# Changes to an antibody Fv against a bacterial macro domain-containing protein

Target, a macro domain-containing protein from bacteria: MHIEKLEPGEVFVFGANATGAHGAGAARTAYEKFGAVWGQGNGLQGQSYGIDTMSGREVMAREVDVFLDFARQHPELTFLVTPIGCGIAGYTPAEVAPLFGDVPENVVLPEQFTEVLGD

Starting Fv, with heavy (HC) and light (LC) chains each numbered sequentially: VH: QVQLVQSGGGVVQPRRSLRLSCAASGFTFSKYRMHWVRQAPGKGLEWVAVIKRKPSKKYYADSVKGRFTVSRDNSKNTLYLQMNSLRAEDTSVYYCARANFYRRGGYYRDEYFDTWGQGTLVTVSS VL: QPVLTQPPSASGSPGQRVTISCSGSSSNMRRVYINWYQQLPGTAPKLLIYSNDKRPSGVPDRFSGSKSGTSASLAISGLQSEDEAVYYCAAKKAPNSKSVVFGGGTKLTVL

Structure prediction before any mutation:
């Protein structure tokens, strides 16, 4: 999935590190195009949302749960999830997709994850 | 040729049960999401239930939740709808449908029903 | 109830062009696709248009679909007597919704 442009109400969900150093991959795209804030690791930032994928599997799992709860509280927004954790963080879609087993209706998963989930 | 052949309908009293079957052929059944859609006499189409490729992933319309159970047996290429605690308002022609998806260059995915069974009438007479 | 609104009926003469509208009341309509199903009398529905404007194999090109914002349209040109049917639009309630919503249906009469 390659996301070049967002409509109002769309949110780009990217893999971040804890320090908010958005220098490469999807994090750089979020910083350059979608309002991610240098120095902010996780959470809503402009039209983007950061999930810490660089601090280990347990942190990533909690960060995904926090994201999903946020998405449930904001049904007016649509969240476009990139293959978080599958770039620099080095996880496979088979390792990450199960964290998104049951998502709210306003969360759009990448094909790599829907393939694993049998969606 | 992709085909869905339905069976199991009939006339039944309220609060009784009925099980519908939908036999698939001409495609790899286990790779497809399946739905049930119903149509009351003289009325429009109403979505009832979905079962994903993972048979434990099932979802229902509120009107049937807790009373109906969708299931699939991939070894028999068959989709089922178990209908319990039937009510007069459940009287409908029930269709099984195969879902397909379209995503080309975009982030949003369409889900559409590319094949329908012939329909099975269920009449719940009070 | 999420609502896809269709006119209850439409009519046209052989050879003419008719259109059937489908409008939603939710902002989610901008982020979902519209599909169209044809139901001939006494038969199961048949896929006519998917992904707003695409025709499956075997559907004549005189059937076309379009979508703009929260509104969609099915157009039938060169109207024929066998086009007499009920036409349903359908969509997901939201981009990743588990459920499908159907319009109320439009009964097309060919005069």
């Amino acid at each position: 999935m390659h996301i070049e442009k967002l409509e109002p109400g769309e949110v780009f969900v990217f893999g971040a590190n804890a320090t908010g150093a958005h220098g490469a991959g999807a994090a750089r795209t979020a910083y350059e195009k979608f309002g991610a804030v240098w120095g902010q690791g996780n959470g809503l930032q402009g039209q983007s949302y950061g999930i810490d994928t660089m601090s280990g599997r347990e942190v990533m799992a909690r960060e995904v749960d926090v994201f999903l709860d946020f998405a449930r509280q904001h049904p007016e927004l649509t969240f476009l999830v990139t293959p978080i954790g599958c770039g620099i963080a080095g996880y496979t879609p088979a390792e990450v997709a199960p964290l998104f087993g049951d998502v709210p209706e306003n969360v759009v998963l990448p094909e790599q994850f829907t393939e694993v989930l049998g969606d | 040729q992709v085909q869905l052949v339905q069976s199991g309908g009939g006339v039944v009293q309220p609060r009784r049960s009925l099980r519908l079957s939908c036999a698939a052929s001409g495609f790899t059944f286990s790779k497809y999401r399946m739905h049930w859609v119903r149509q009351a006499p003289g009325k429009g189409l109403e979505w009832v239930a979905v079962i994903k490729r993972k048979p434990s992933k099932k979802y229902y319309a509120d009107s049937v939740k807790g009373r109906f159970t969708v299931s699939r047996d991939n070894s028999k290429n068959t989709l089922y709808l178990q209908m319990n605690s039937l009510r007069a308002e459940d009287t409908s022609v029930y269709y099984c449908a195969r879902a397909n998806f379209y995503r080309r260059g975009g982030y949003y995915r369409d889900e559409y029903f590319d094949t329908w069974g012939q329909g099975t009438l269920v009449t719940v007479s009070s | 109830q999420p609502v896809l609104t269709q006119p209850p009926s439409a009519s046209g003469s052989p050879g003419q062009r008719v259109t059937i509208s489908c409008s939603g009341s939710s902002s989610n309509m901008r982020r979902v696709y519209i599909n169209w199903y044809q139901q001939l009398p006494g038969t199961a529905p048949k896929l006519l248009i998917y992904s707003n404007d695409k025709r499956p194999s075997g559907v004549p090109d005189r059937f076309s679909g379009s979508k703009s914002g929260t509104s969609a349209s099915l157009a039938i040109s060169g109207l024929q007597s066998e086009d007499e049917a009920v036409y349903y639009c359908a969509a997901k309630k939201a981009p990743n919704s588990k459920s499908v919503v159907f319009g109320g249906g439009t009964k097309l009469t060919v005069l």

All structures and effects on binding here are computed, so they are plausible estimates rather than measurements.

## LC P95W

LC P95, in CDR-L3, only grazes the target's T78, E105 and V108. What happens with a bulky tryptophan there?

Prediction: The candidate is inferior by the score and is set aside. The tryptophan packs against target V108, but LC R31 loses target P8 and T78, while HC Y107 gives up its hydrogen bond to target K5 and gains contacts with V81 and V108. The large ring may disturb its neighbors more than its own packing repays.

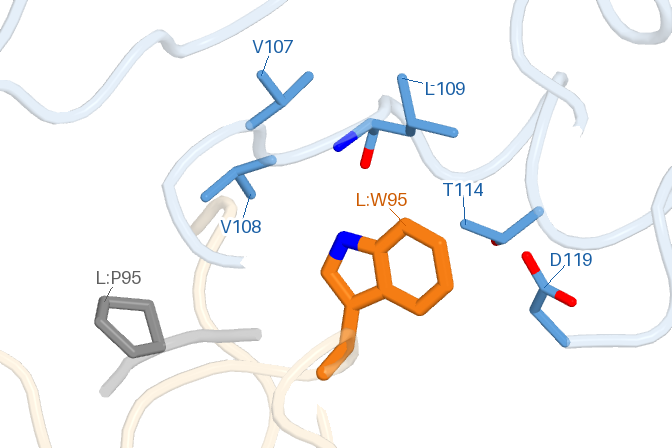
LC P95W near target V107, V108, L109, T114 and D119, with the old binder laid onto the new pose, the old side chain gray, the new one orange and target residues blue. Here and below, any dashes link polar atoms that lie close in one sampled model; the description keeps to bonds found in a majority of the models.

## HC Y107L, LC N96Q and LC S97F

HC Y107, in CDR-H3, rests on target M1, I3 and L80 and hydrogen-bonds to K5's backbone. In CDR-L3, LC N96 bonds to the backbone of target E105 and V107, and LC S97 bonds to E105. How does replacing all three fare?

Prediction: The design is predicted to bind worse, so the starting sequence stays. The pose shifts and all those hydrogen bonds disappear. The leucine keeps only target M1 and I3, the glutamine bonds to T78 and touches E105 and V108, and the phenylalanine lies against E105. The lost bonds plausibly matter, though no single change can be blamed.

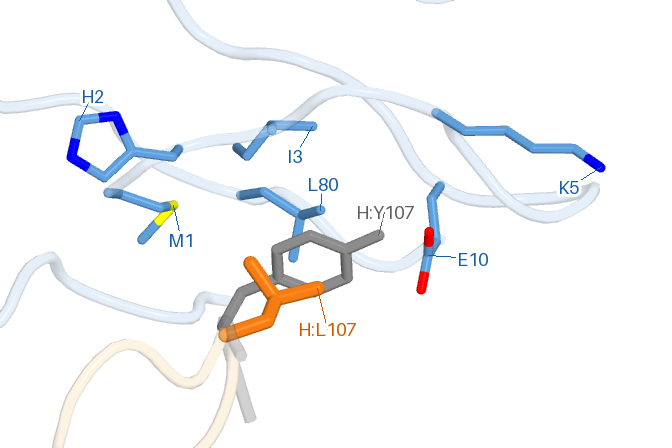
HC Y107L with target M1, H2, I3, K5, E10 and L80.

## LC S97T

LC S97 both touches and hydrogen-bonds to target E105. Can threonine, which also has a hydroxyl, stand in?

Prediction: Predicted binding is reduced, and serine stays. Threonine still touches target E105 but makes no hydrogen bond. Its extra methyl may turn the hydroxyl away from the glutamate.

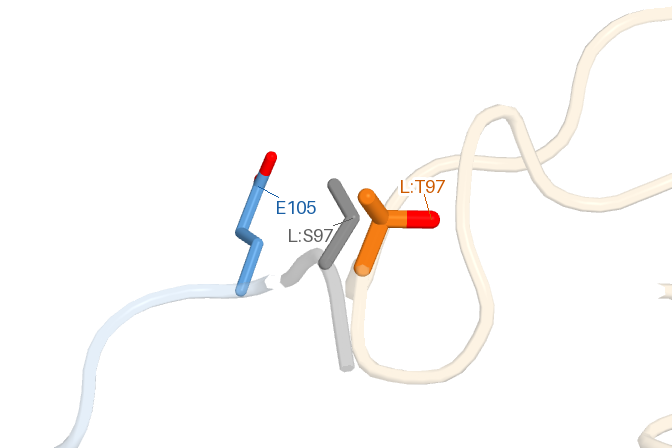
LC S97T with target E105.

## LC N96S

LC N96 sits against target E105, pairs with it backbone to backbone, and bonds to V107's backbone. What does a shorter polar side chain do?

Prediction: This candidate is superior by the score and becomes the best design so far. Serine makes the same contacts, so these do not explain the gain. It may simply fit against the target's backbone with less strain.

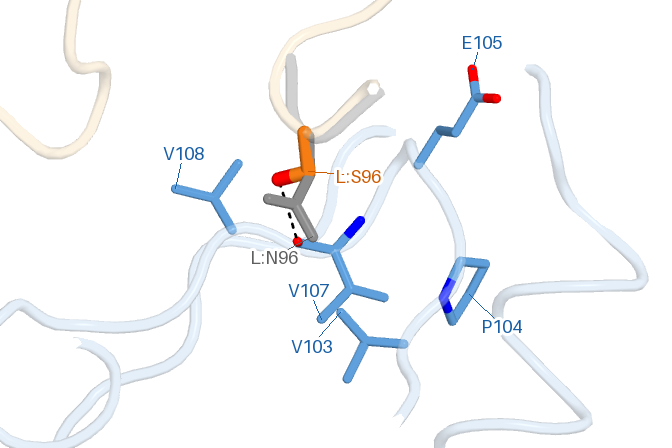
LC N96S with target V103, P104, E105, V107 and V108.

## HC R53L

In the best design so far, HC R53 of CDR-H2 leans on target G118. How does an uncharged leucine compare?

Prediction: Predicted binding is essentially unchanged, and arginine is kept. Leucine also leans on target G118 and adds a backbone-to-backbone hydrogen bond with it. The charge seems to contribute little in this pose.

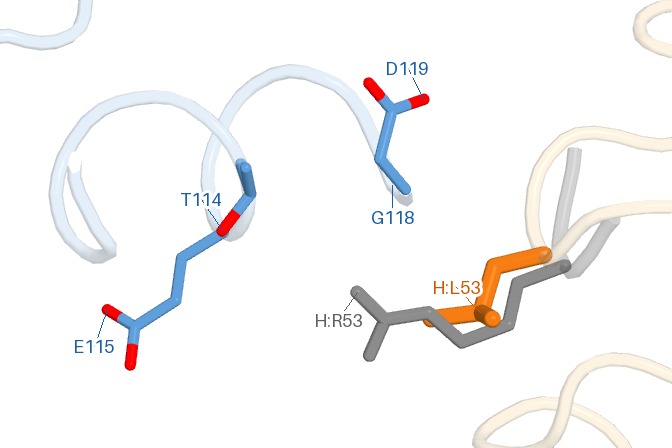
HC R53L with target T114, E115, G118 and D119.

## HC R109Q

HC R109, in CDR-H3, hydrogen-bonds to the backbone of D119, the target's last residue. What follows from putting glutamine here?

Prediction: The candidate is expected to bind worse and is dropped. Glutamine finds no lasting contact, although HC R103 gains a bond to the backbone of target L109. Arginine's reach and positive charge probably suit this acidic surface.

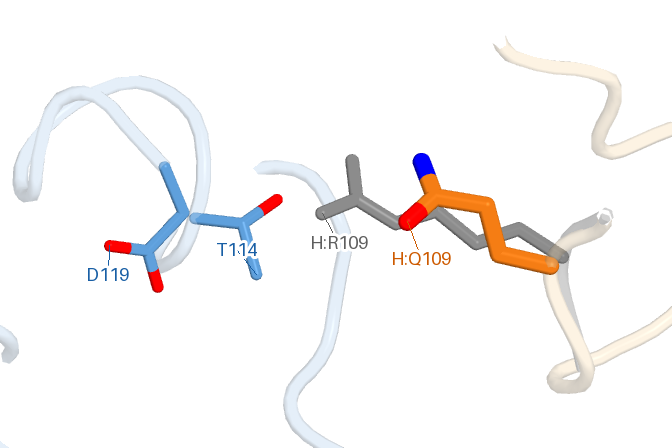
HC R109Q with target T114 and D119.

## LC D53N

LC D53, in CDR-L2, has no persistent contact with the target. Does removing its negative charge matter?

Prediction: The two designs are about level by the score, so the change is not adopted here. Asparagine makes no lasting contact either, which probably explains the indifference.

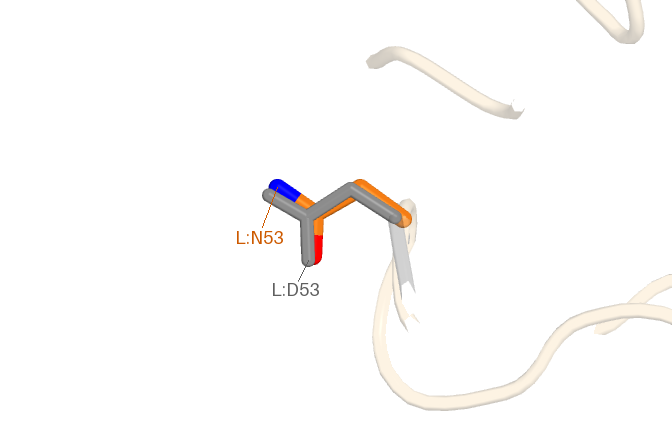
LC D53N, with no target residue close enough to be drawn.

## HC R103Y, HC Y107T and LC A94W

HC R103, in CDR-H3, forms a salt bridge with target E111. HC Y107 now covers target M1, I3, L80, V81 and V108 and bonds to the backbone of V81 and T82, while LC A94, in CDR-L3, touches target E105. What comes of changing them together?

Prediction: Predicted binding is reduced, and none is kept. The pose moves: HC Y103 touches target E111 without a salt bridge, and HC T107 reaches only M1 and I3. LC W94 settles on target T78, L80 and V108, while HC Y108 loses E10, T78 and L80. New contacts, including a salt bridge from LC R30 to target E7, apparently fail to compensate, but the three effects cannot be separated.

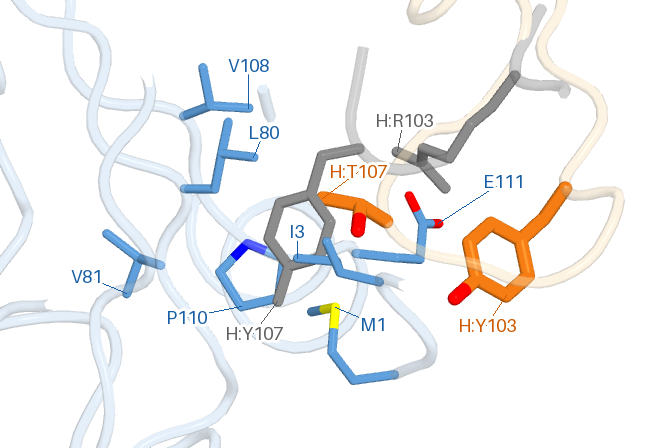
HC Y107T and HC R103Y with target M1, I3, L80, V81, V108, P110 and E111.

## HC K52L, HC N100S and LC D53N

HC K52, in CDR-H2, forms a salt bridge with target D119. Neither HC N100, in CDR-H3, nor LC D53 holds a steady contact. How does this combination compare?

Prediction: It is predicted to bind better, and all three changes enter the best design so far. Leucine merely brushes target G118 and D119, the other two positions remain out of contact, and HC R103 stops packing against target E111. The contacts do not account for the gain. LC D53N was neutral alone, which points toward the HC changes without singling out either.

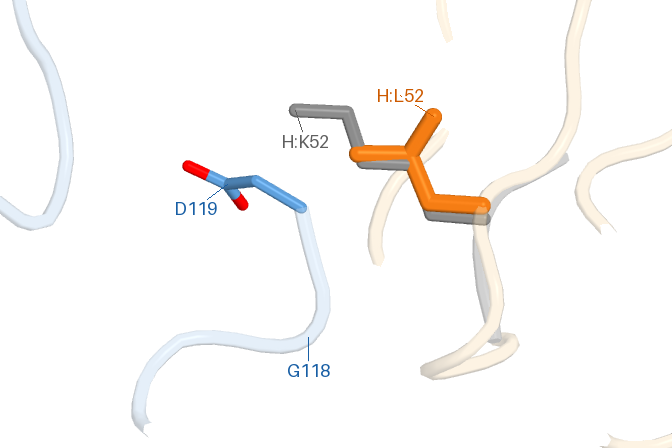
HC K52L with target G118 and D119.

## HC G105V

HC G105, in CDR-H3, makes only glancing contact with target M1. What is the effect of a branched side chain?

Prediction: Predicted binding stays about the same, and glycine remains. Valine has no stable target contact, while HC Y107 gains bonds to the backbone of target E4 and K5. The loop seems to accommodate it without net benefit.

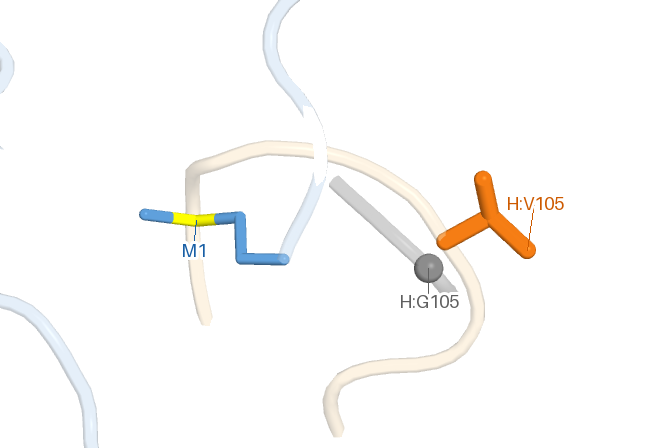
HC G105V with target M1.

## HC R33Q

HC R33, in CDR-H1, lies just within reach of target D119. How does neutral glutamine do?

Prediction: The candidate is neither clearly superior nor inferior by the score, so arginine stays. Glutamine is just as marginal against target D119, suggesting that little depends on this side chain at this stage.

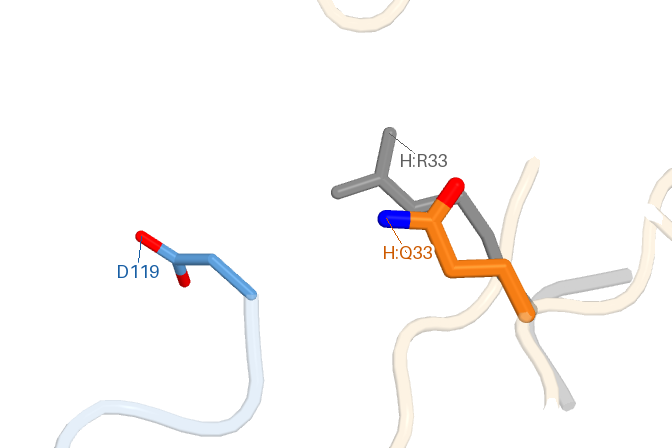
HC R33Q with target D119.

## LC S97I

LC S97 still hydrogen-bonds to target E105. What if it becomes hydrophobic isoleucine?

Prediction: Modelled binding is worse, and serine is retained. Isoleucine touches target E105 but has no side-chain donor for it. LC S96 also loses its backbone pairing with that residue, and LC R31 leaves target T78. As with threonine, the missing hydrogen bond and added branching are likely causes.

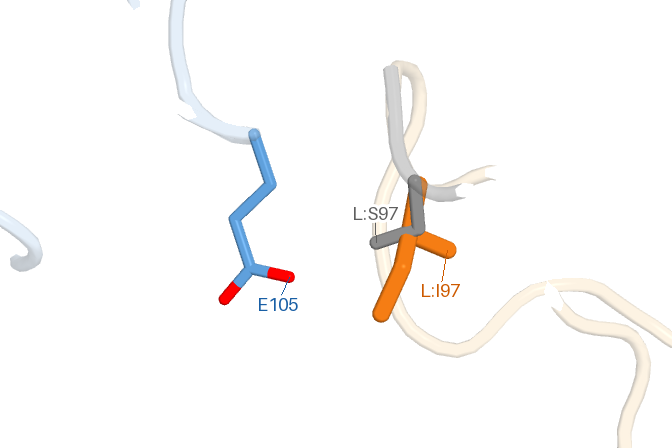
LC S97I with target E105.

## HC Y108L

HC Y108, in CDR-H3, hydrogen-bonds to target E10 and packs against E10, T78, L80 and V108. What does a smaller, nonpolar leucine do?

Prediction: Predicted binding is improved, making this the best design so far. Leucine leaves those partners for target E111. HC Y107 adds target L109, HC R53 bonds to T114's backbone, and HC K54 trades V116 and L117 for backbone pairing with G118. HC R109 loses its bond to target D119. The gain may come from the whole interface settling differently once the ring is gone.

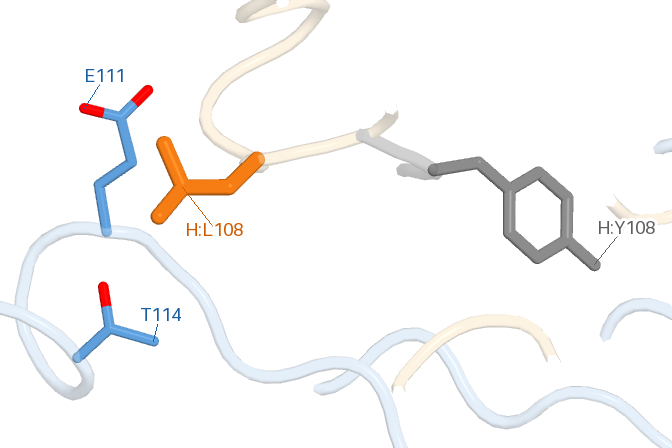
HC Y108L with target E111 and T114, the old binder laid onto the new pose.

## HC R53T, HC K54L and LC S97N

HC R53 now forms a salt bridge with target E115 and bonds to the backbone of T114 and G118. Its CDR-H2 neighbor HC K54 pairs with target G118's backbone, and LC S97 bonds to target E105. How do these three replacements fare?

Prediction: The candidate is predicted to bind far worse and is discarded. HC T53 only skims target G118 and D119, whereas HC L54 and LC N97 preserve their predecessors' contacts. Losing the arginine's bonds and two positive charges beside an acidic stretch is a plausible cause, though no change is isolated. The earlier tolerance of HC R53L came when the arginine lacked this salt bridge.

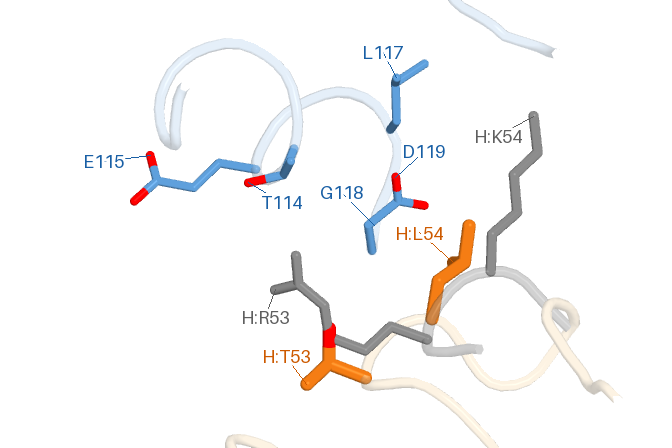
HC R53T and HC K54L with target T114, E115, L117, G118 and D119.

## The overall best design

The best design carries HC K52L, HC N100S, HC Y108L, LC D53N and LC N96S. It is predicted to bind far better than the start, with a confidently modelled interface.

Its sequence: VH: QVQLVQSGGGVVQPRRSLRLSCAASGFTFSKYRMHWVRQAPGKGLEWVAVILRKPSKKYYADSVKGRFTVSRDNSKNTLYLQMNSLRAEDTSVYYCARASFYRRGGYLRDEYFDTWGQGTLVTVSS VL: QPVLTQPPSASGSPGQRVTISCSGSSSNMRRVYINWYQQLPGTAPKLLIYSNNKRPSGVPDRFSGSKSGTSASLAISGLQSEDEAVYYCAAKKAPSSKSVVFGGGTKLTVL

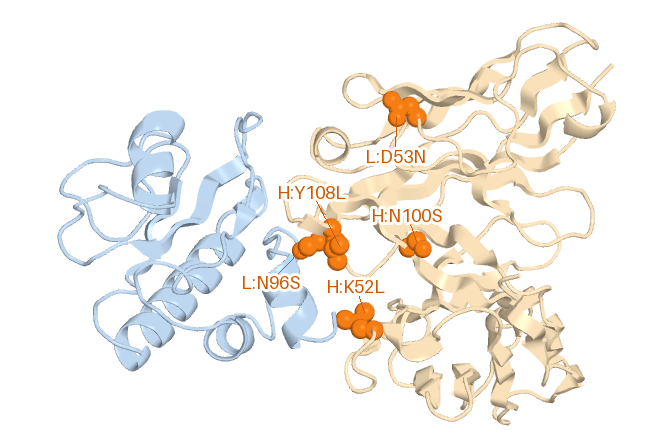
The final complex, with the target pale blue, the binder pale orange and side chains that differ from the start as orange spheres.

## What this target wants from a binder

The predictions favor a large aromatic, HC Y107, across the hydrophobic patch of target M1, I3, L80, V81 and V108 to P110. Smaller replacements cover less and fare worse, though only tested alongside other changes. Next door, at HC 108, leucine is preferred to tyrosine.

At target E105 and V107, they favor small polar residues, with serine at both LC 96 and LC 97. Branched side chains at LC 97 and tryptophan at LC 95 are best avoided.

Around this core, the favored design meets acidic residues with long, positive side chains: HC R109 at target E10, HC R103 at E111, HC R53 at E115 and HC K57 at D119. HC R53 and HC K54 also hold the backbone of target G118. The predictions caution against stripping these charges, although not every salt bridge is needed, as leucine at HC 52 shows.